Mutating a nanobody against a deazaflavin-dependent oxidoreductase

The target, a nitroreductase family deazaflavin-dependent oxidoreductase: MSDFNDWNSKIIDEFRAKGGKGLAQFGDALLLLHHTGARSGVERVSPLAYFDDGDRLVIVASKGGAPQNPDWFYNLKAHPDTKIEVGTETRAVRAAEIAGDDYEQTWARVTAAMPGFADYQTKTTRRIPLVALHGVE

The starting binder, a nanobody (VHH): EVQLVESGGGVVQPGGSLRLSCAASGFTLTNWSMSWVRQAPGKGPEWVSSILVYKNKILYADSVKGRFTISRDNSKNTLYLQMNSLRPEDTALYYCAKETLFGAKLEYSSQGTLVTVSS

Folding the sequences together gives this model.
């Protein structure tokens, strides 16, 4: 019996084989986030949907509306200088949590483009964090 | 609770057509990227088509381009797959799936709908 939830490894392989484009269920709206375990120091790679916010990319710490933030959120707080794979590019980025009025405005843009994140927010009392990824040299 | 119920499968001759339906409950279908996946006897799952919410993209596997059309009806909360020019190799159990937005994962019904293409 197949478990379609095991597709993350297949998605990472397809992403790299296709240069981040023409992905089966994601087209070109996926990036690979590299993040370092806050406690363990182990490097991990996670495929995430992203929102193109012009001069930055935004990722959403929704974890499907679970009561806790995903591990990558804490890993990025501990190790904010990292890299992402977007298209064929590996891009150095600095992660920063979006806060204040910027959060409210960015959440509105994100949920207009991807309304499912608003659905996730209804499932939890935590405010779902938004993380900006700023390109660095 | 999220539920996806597939229907519209059956036996059809090569060159024929079928339209599959996927009725969704427990979520608003148009807020999510949705996919059709199929599994032929003795083979692993094969992605067929997706309709993405972000940038409103529609995607097809090369094996079905030009023959299959994915669509949805917002008023019925239902996803469709129009399958034309069917071939024996399209024989499979077809599932619809909802994308999660937090780990590139899909949710799908275990039921599916069987399509058999044979003379």
């Amino acid at each position: 019996m197949s478990d379609f939830n095991d597709w993350n490894s297949k998605i990472i392989d397809e992403f790299r084989a296709k240069g981040g484009k023409g992905l089966a269920q994601f087209g070109d709206a996926l990036l690979l986030l590299h993040h370092t375990g806050a406690r363990s120091g182990v490097e991990r790679v996670s495929p995430l949907a992203y929102f193109d916010d012009g001069d930055r990319l935004v990722i959403v710490a929704s974890k499907g509306g679970a009561p806790q933030n995903p591990d990558w959120f804490y890993n990025l707080k501990a190790h904010p200088d990292t890299k992402i794979e977007v298209g064929t590019e590996t891009r150095a980025v600095r992660a920063a949590e979006i806060a204040g009025d910027d959060y409210e405005q960015t959440w509105a843009r994100v949920t207009a483009a991807m309304p499912g994140f608003a659905d996730y927010q209804t499932k939890t009392t935590r405010r779902i964090p938004l993380v900006a990824l700023h390109g660095v040299e | 609770e999220v539920q996806l119920v597939e229907s519209g499968g059956g036996v059809v001759q090569p060159g024929g057509s079928l339209r599959l339906s996927c009725a969704a409950s427990g979520f608003t279908l148009t807020n999510w990227s949705m996919s059709w996946v199929r599994q032929a006897p003795g083979k692993g799952p094969e992605w067929v088509s997706s309709i993405l919410v972000y940038k409103n993209k529609i995607l097809y596997a090369d094996s079905v381009k030009g023959r299959f059309t994915i669509s949805r009806d917002n008023s019925k909360n239902t996803l469709y797959l129009q399958m034309n020019s069917l071939r024996p190799e399209d024989t499979a159990l077809y599932y619809c799936a909802k994308e999660t937005l937090f780990g590139a994962k899909l949710e799908y019904s275990s039921q599916g709908t069987l399509v058999t293409v044979s003379s």

The site spanned the target's N-terminal helix (Phe4, Trp7, Asn8), a loop carrying Phe26 and Asp28, residues around Pro47, Phe51 and Lys63, and a mostly helical stretch from Ala113 to Tyr120. Numbering is sequential along each chain and follows no antibody scheme. All structures and binding effects were predicted by computation, and none was measured. Each mutant was compared with the parent sequence, the best design up to that point.

Mutant 1. Changing binder glycine 103 to asparagine gave a predicted gain in affinity. The glycine had only grazed target Asn8 and Pro47, whereas Asn103 formed a hydrogen bond from its backbone to target Trp7. Because the bond used the backbone, the side chain may have helped indirectly, by settling a flexible loop. This mutant became the parent sequence.

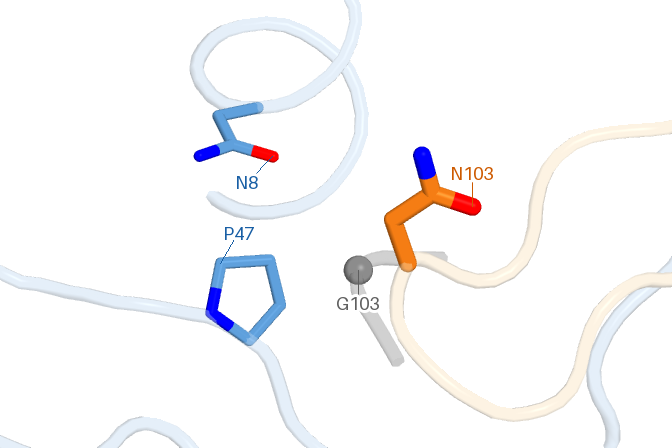
Binder glycine 103 to asparagine near target Asn8 and Pro47, with the old residue in gray, the new in orange and the target in blue. These views use one predicted model apiece and draw its polar contacts as dashes; the discussion ignores those that don't recur across predictions.

Mutant 2. With binder glutamate 99 changed to leucine and lysine 105 to phenylalanine, predicted affinity was lower. Leu99 lay against target Phe26, as the glutamate had. Lys105 had brushed target Trp7, but Phe105 found no stable partner, so the added hydrophobic surface apparently bought no new packing. Neither mutation was kept.

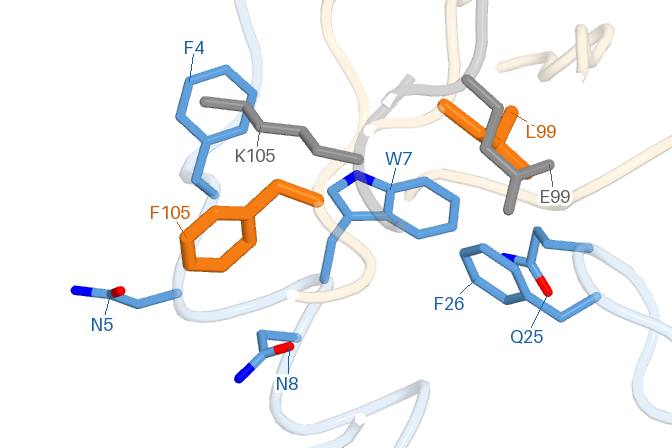
Binder glutamate 99 to leucine and lysine 105 to phenylalanine, with target Phe4, Trp7, Asn8 and Phe26.

Mutant 3. Binder tryptophan 32 to threonine, together with glutamate 99 to leucine, produced a large predicted loss and was discarded. Trp32 had covered target Gly116, Asp119 and Tyr120 and hydrogen-bonded to Asp119. The mutant could not be placed reliably on the target. Removing the broad indole ring was a plausible cause, although that mutation was never tested alone.

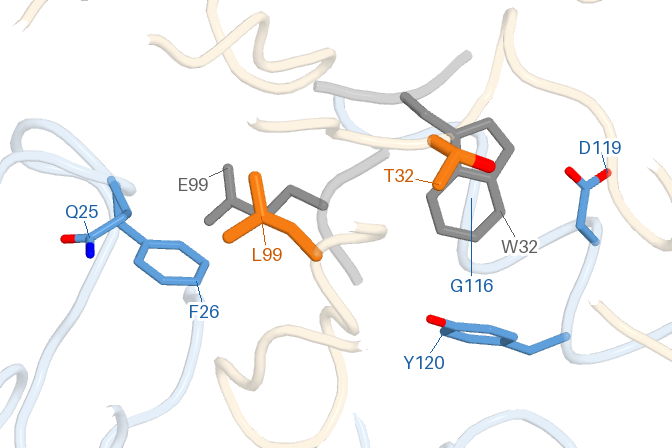
Binder tryptophan 32 to threonine and glutamate 99 to leucine, with target Phe26, Gly116, Asp119 and Tyr120.

Mutant 4. Mutating binder serine 50 to asparagine and tyrosine 108 to arginine was expected to reduce affinity. Asn50 turned a marginal contact into a hydrogen bond with the backbone of target Ala24, but Arg108 gave up the tyrosine's packing against target Met1 and Phe4. That nonpolar contact may have been worth more than the new bond. The parent sequence stood.

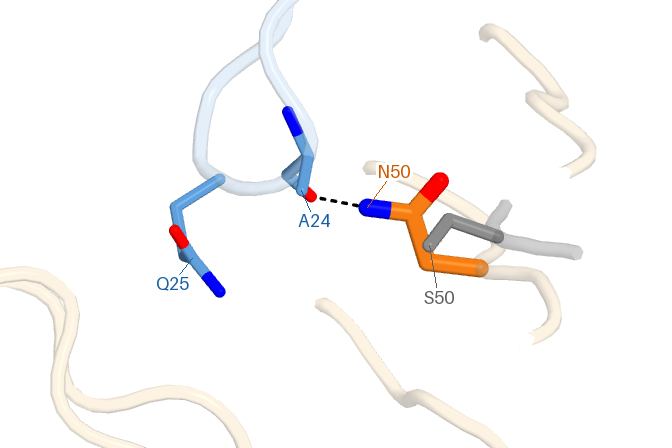
Binder serine 50 to asparagine beside target Ala24 and Gln25.

Mutant 5. Binder tyrosine 108 to leucine left predicted affinity about the same. Leu108 still met target Phe4, though not Met1, and binder Val37, Pro45 and Trp47 gained contact with target Trp7. An aliphatic side chain thus seemed an adequate substitute for the ring, but without an advantage it was not adopted.

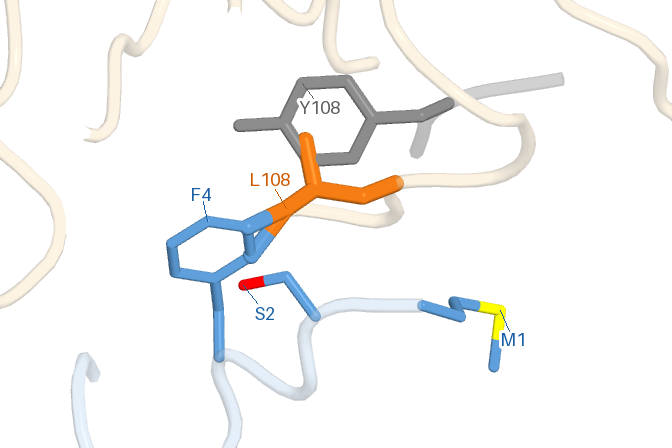
Binder tyrosine 108 to leucine beside target Met1, Ser2 and Phe4.

Mutant 6. Binder leucine 59 to lysine and lysine-adjacent leucine 106 to asparagine together brought a predicted loss. Both positions made only glancing contacts before and after, so their own interactions explained little. Elsewhere, binder Leu52 lost target Phe26 and binder Tyr108 lost target Met1, suggesting a shift in the fit. Both leucines stayed.

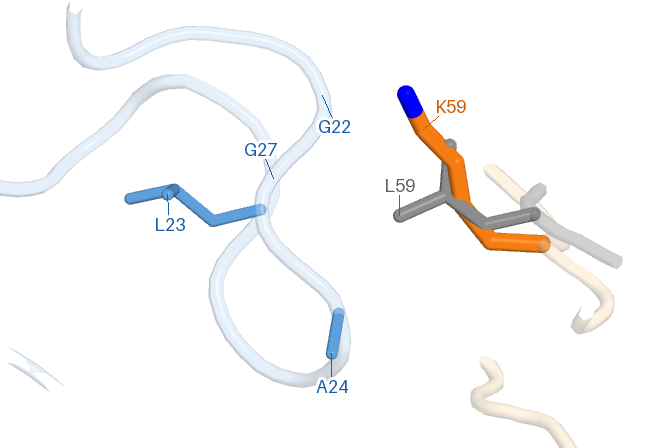
Binder leucine 59 to lysine near target Gly22, Leu23, Ala24 and Gly27.

Mutant 7. After binder glutamate 99 was changed to isoleucine and alanine 104 to serine, predicted affinity was essentially unchanged. Ile99 still rested on target Phe26, so that contact needed no charge. Ser104 kept target Phe26 and added Leu30, but lost the alanine's backbone hydrogen bond to Trp7. With further contacts traded elsewhere, the effects may have cancelled, and the parent sequence was retained.

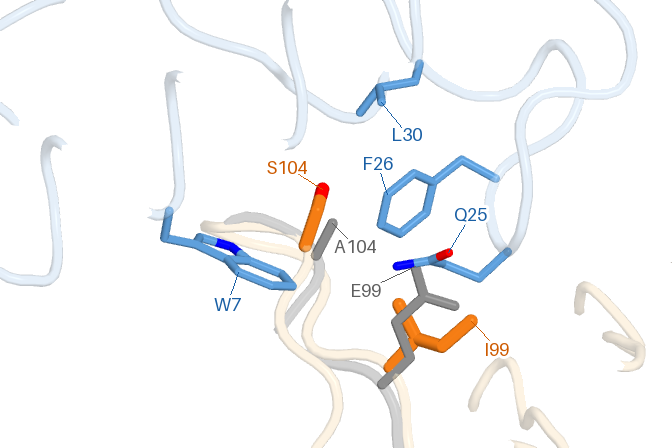
Binder glutamate 99 to isoleucine and alanine 104 to serine, with target Trp7, Gln25, Phe26 and Leu30.

Mutant 8. Binder leucine 101 to threonine caused a large predicted loss. Leu101 had nestled against target Gly116, Phe117 and Tyr120, with its backbone hydrogen-bonded to Tyr120. The mutant had no dependable binding geometry and was dropped. Threonine, being shorter, polar and branched near the backbone, probably could not fill the same space.

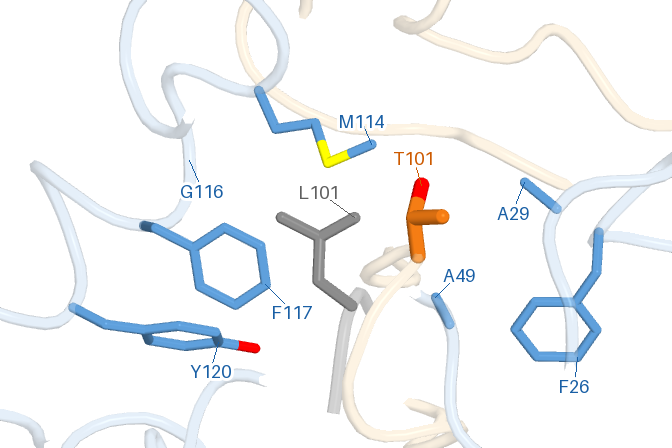
Binder leucine 101 to threonine among target Met114, Gly116, Phe117 and Tyr120.

Mutant 9. Combining binder lysine 57 to tyrosine with lysine 105 to leucine made predicted affinity far lower. Lys57 had formed a salt bridge with target Asp28, while Lys105 had only skimmed target Trp7. No convincing complex emerged. Losing the charge pair was the likelier explanation, though the mutations were not separated, and neither was kept.

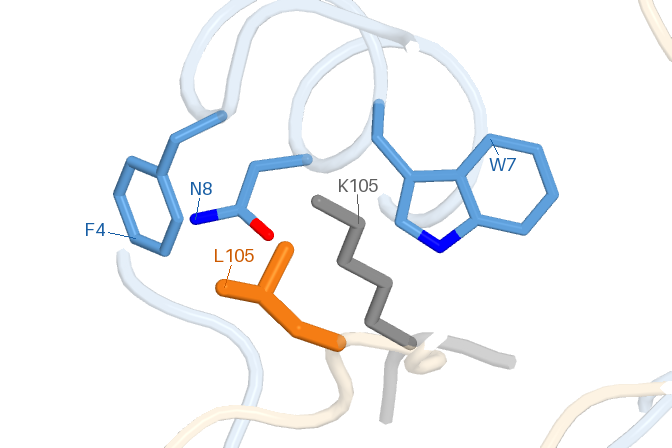
Binder lysine 105 to leucine near target Phe4, Trp7 and Asn8.

Mutant 10. Binder tyrosine 54 to phenylalanine was expected to reduce affinity greatly. Tyr54 had packed among target Ala29, Phe51, Ala113 and Met114 and hydrogen-bonded to the backbone of Asp52. Phe54 held no lasting contact, and the salt bridge from binder Lys57 to target Asp28 also disappeared. Since only a hydroxyl was removed, that group probably anchored the ring. Tyrosine was retained.

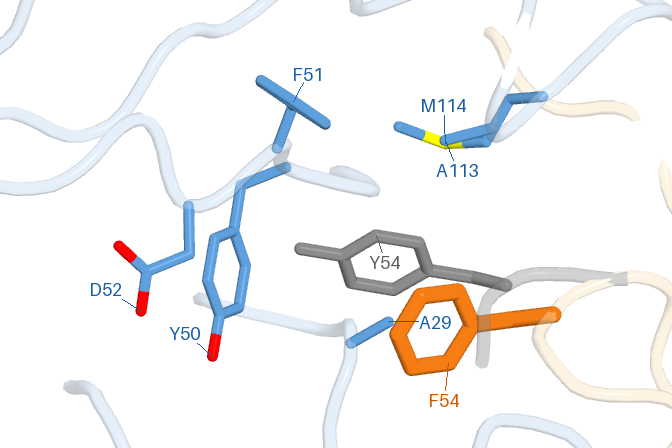
Binder tyrosine 54 to phenylalanine among target Ala29, Phe51, Asp52, Ala113 and Met114.

Mutant 11. With binder asparagine 31 changed to histidine and leucine 106 to methionine, predicted affinity was higher. His31 preserved the contact with target Pro115 and the backbone bond to Gly116, and added packing and a hydrogen bond with Asp119. Met106 settled against target Gln25 and Phe26, where leucine had made little contact. Either mutation could have contributed, and both entered the parent sequence.

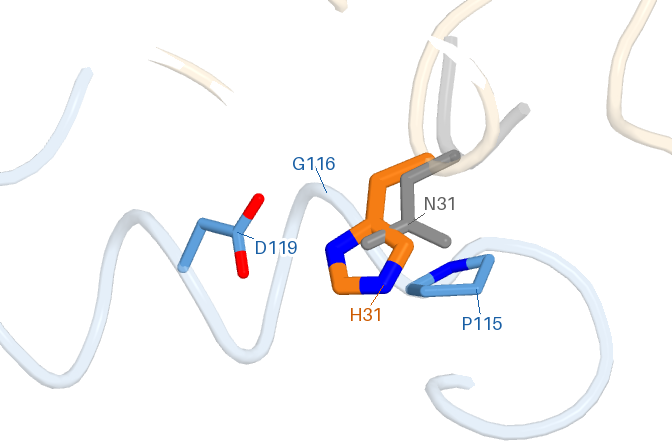
Binder asparagine 31 to histidine beside target Pro115, Gly116 and Asp119.

Mutant 12. Binder histidine 31 to methionine, paired with alanine 104 to leucine, gave a predicted loss. Met31 kept only target Pro115, and binder Trp32 lost its hydrogen bond to target Asp119. Leu104 additionally reached target Ile11 and Phe26 but forfeited the backbone bond to Trp7. Extra packing apparently did not repay the missing hydrogen bonds, and the pair was set aside.

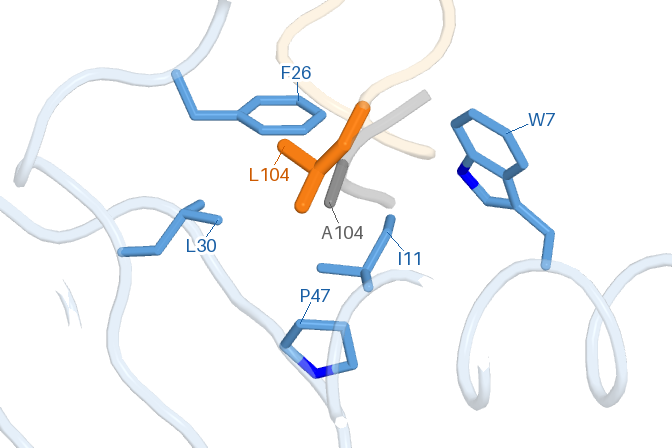
Binder alanine 104 to leucine among target Trp7, Ile11, Phe26, Leu30 and Pro47.

Mutant 13. Changing binder phenylalanine 102 to glutamine lowered predicted affinity. The ring had lain against target Lys63, Gly64 and Tyr120, whereas glutamine made only scattered, faint contacts. This surface seemed to prefer a flat aromatic group to a flexible amide, and the parent sequence kept Phe102.

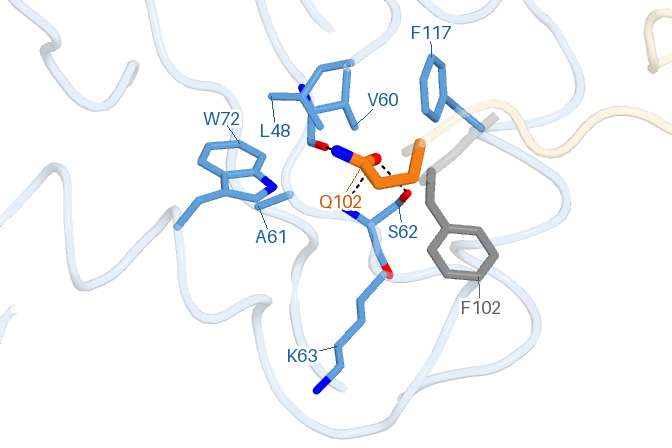
Binder phenylalanine 102 to glutamine near target Leu48, Ser62, Lys63 and Phe117.

Mutant 14. Returning binder histidine 31 to asparagine while changing lysine 105 to arginine was expected to reduce affinity. Asn31 retained the hydrogen bonds but no longer packed against target Asp119, while Arg105 added target Phe4 to the existing Trp7 contact. Binder Ser50 also lost a hydrogen bond to the backbone of target Gln25. These modest changes offered no clear cause. Neither mutation was carried forward.

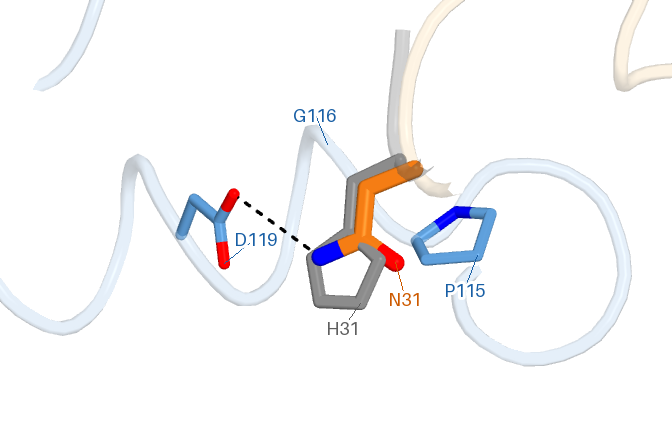
Binder histidine 31 to asparagine beside target Pro115, Gly116 and Asp119.

Mutant 15. Binder histidine 31 to tryptophan with leucine 59 to glutamine resulted in a predicted loss. Trp31 still lay against target Pro115 and Asp119, but neither it nor binder Trp32 hydrogen-bonded to Asp119. Gln59 remained peripheral, like the leucine. The bulkier ring may have disturbed the polar contacts, and the parent sequence was left unchanged.

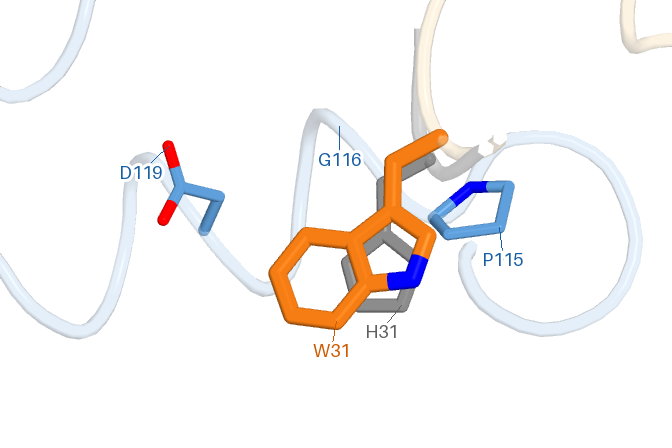
Binder histidine 31 to tryptophan beside target Pro115, Gly116 and Asp119.

Mutant 16. Binder leucine 52 to isoleucine with phenylalanine 102 to tyrosine was expected to enhance affinity. Ile52 kept target Phe26, and Tyr102 kept target Lys63, Gly64 and Tyr120, so local contacts did not explain the gain. Farther away, binder Pro45 gained target Phe4 and Trp7, and binder Tyr95 gained Phe4, perhaps reflecting better seating against the N-terminal helix. Both mutations were kept.

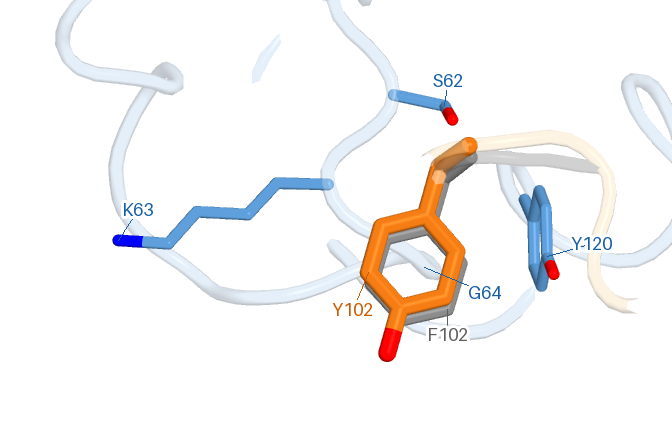
Binder phenylalanine 102 to tyrosine near target Ser62, Lys63, Gly64 and Tyr120.

Mutant 16 was the best design overall, with far higher predicted affinity than the start and a confidently modelled interface. It carried asparagine 31 to histidine, leucine 52 to isoleucine, phenylalanine 102 to tyrosine, glycine 103 to asparagine and leucine 106 to methionine.

Its sequence: EVQLVESGGGVVQPGGSLRLSCAASGFTLTHWSMSWVRQAPGKGPEWVSSIIVYKNKILYADSVKGRFTISRDNSKNTLYLQMNSLRPEDTALYYCAKETLYNAKMEYSSQGTLVTVSS

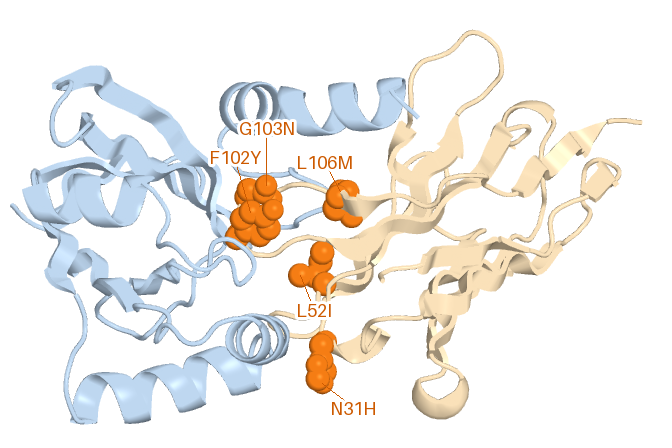
The final complex, with the target in pale blue, the binder in pale orange and side chains that differ from the start as orange spheres.

For this target, the predictions most clearly favored binder Tyr54, with its hydroxyl available to the backbone of target Asp52, and binder Leu101 as a hydrophobic partner for target Gly116 and Phe117. They also favored an aromatic ring at binder position 102, against target Lys63, Gly64 and Tyr120, and asparagine over glycine at binder position 103. Paired mutations gave less direct support to binder His31 and Trp32 as rings that hydrogen-bond to target Asp119, binder Lys57 as a positive charge opposite target Asp28, and nonpolar binder Ile52 and Met106 around target Phe26. Tyrosine or leucine at binder position 108 served about equally against target Phe4.

The predictions disfavored removing the hydroxyl at binder position 54, placing smaller polar residues at 101 or 102, and trading hydrogen bonds or the salt bridge for hydrophobic bulk.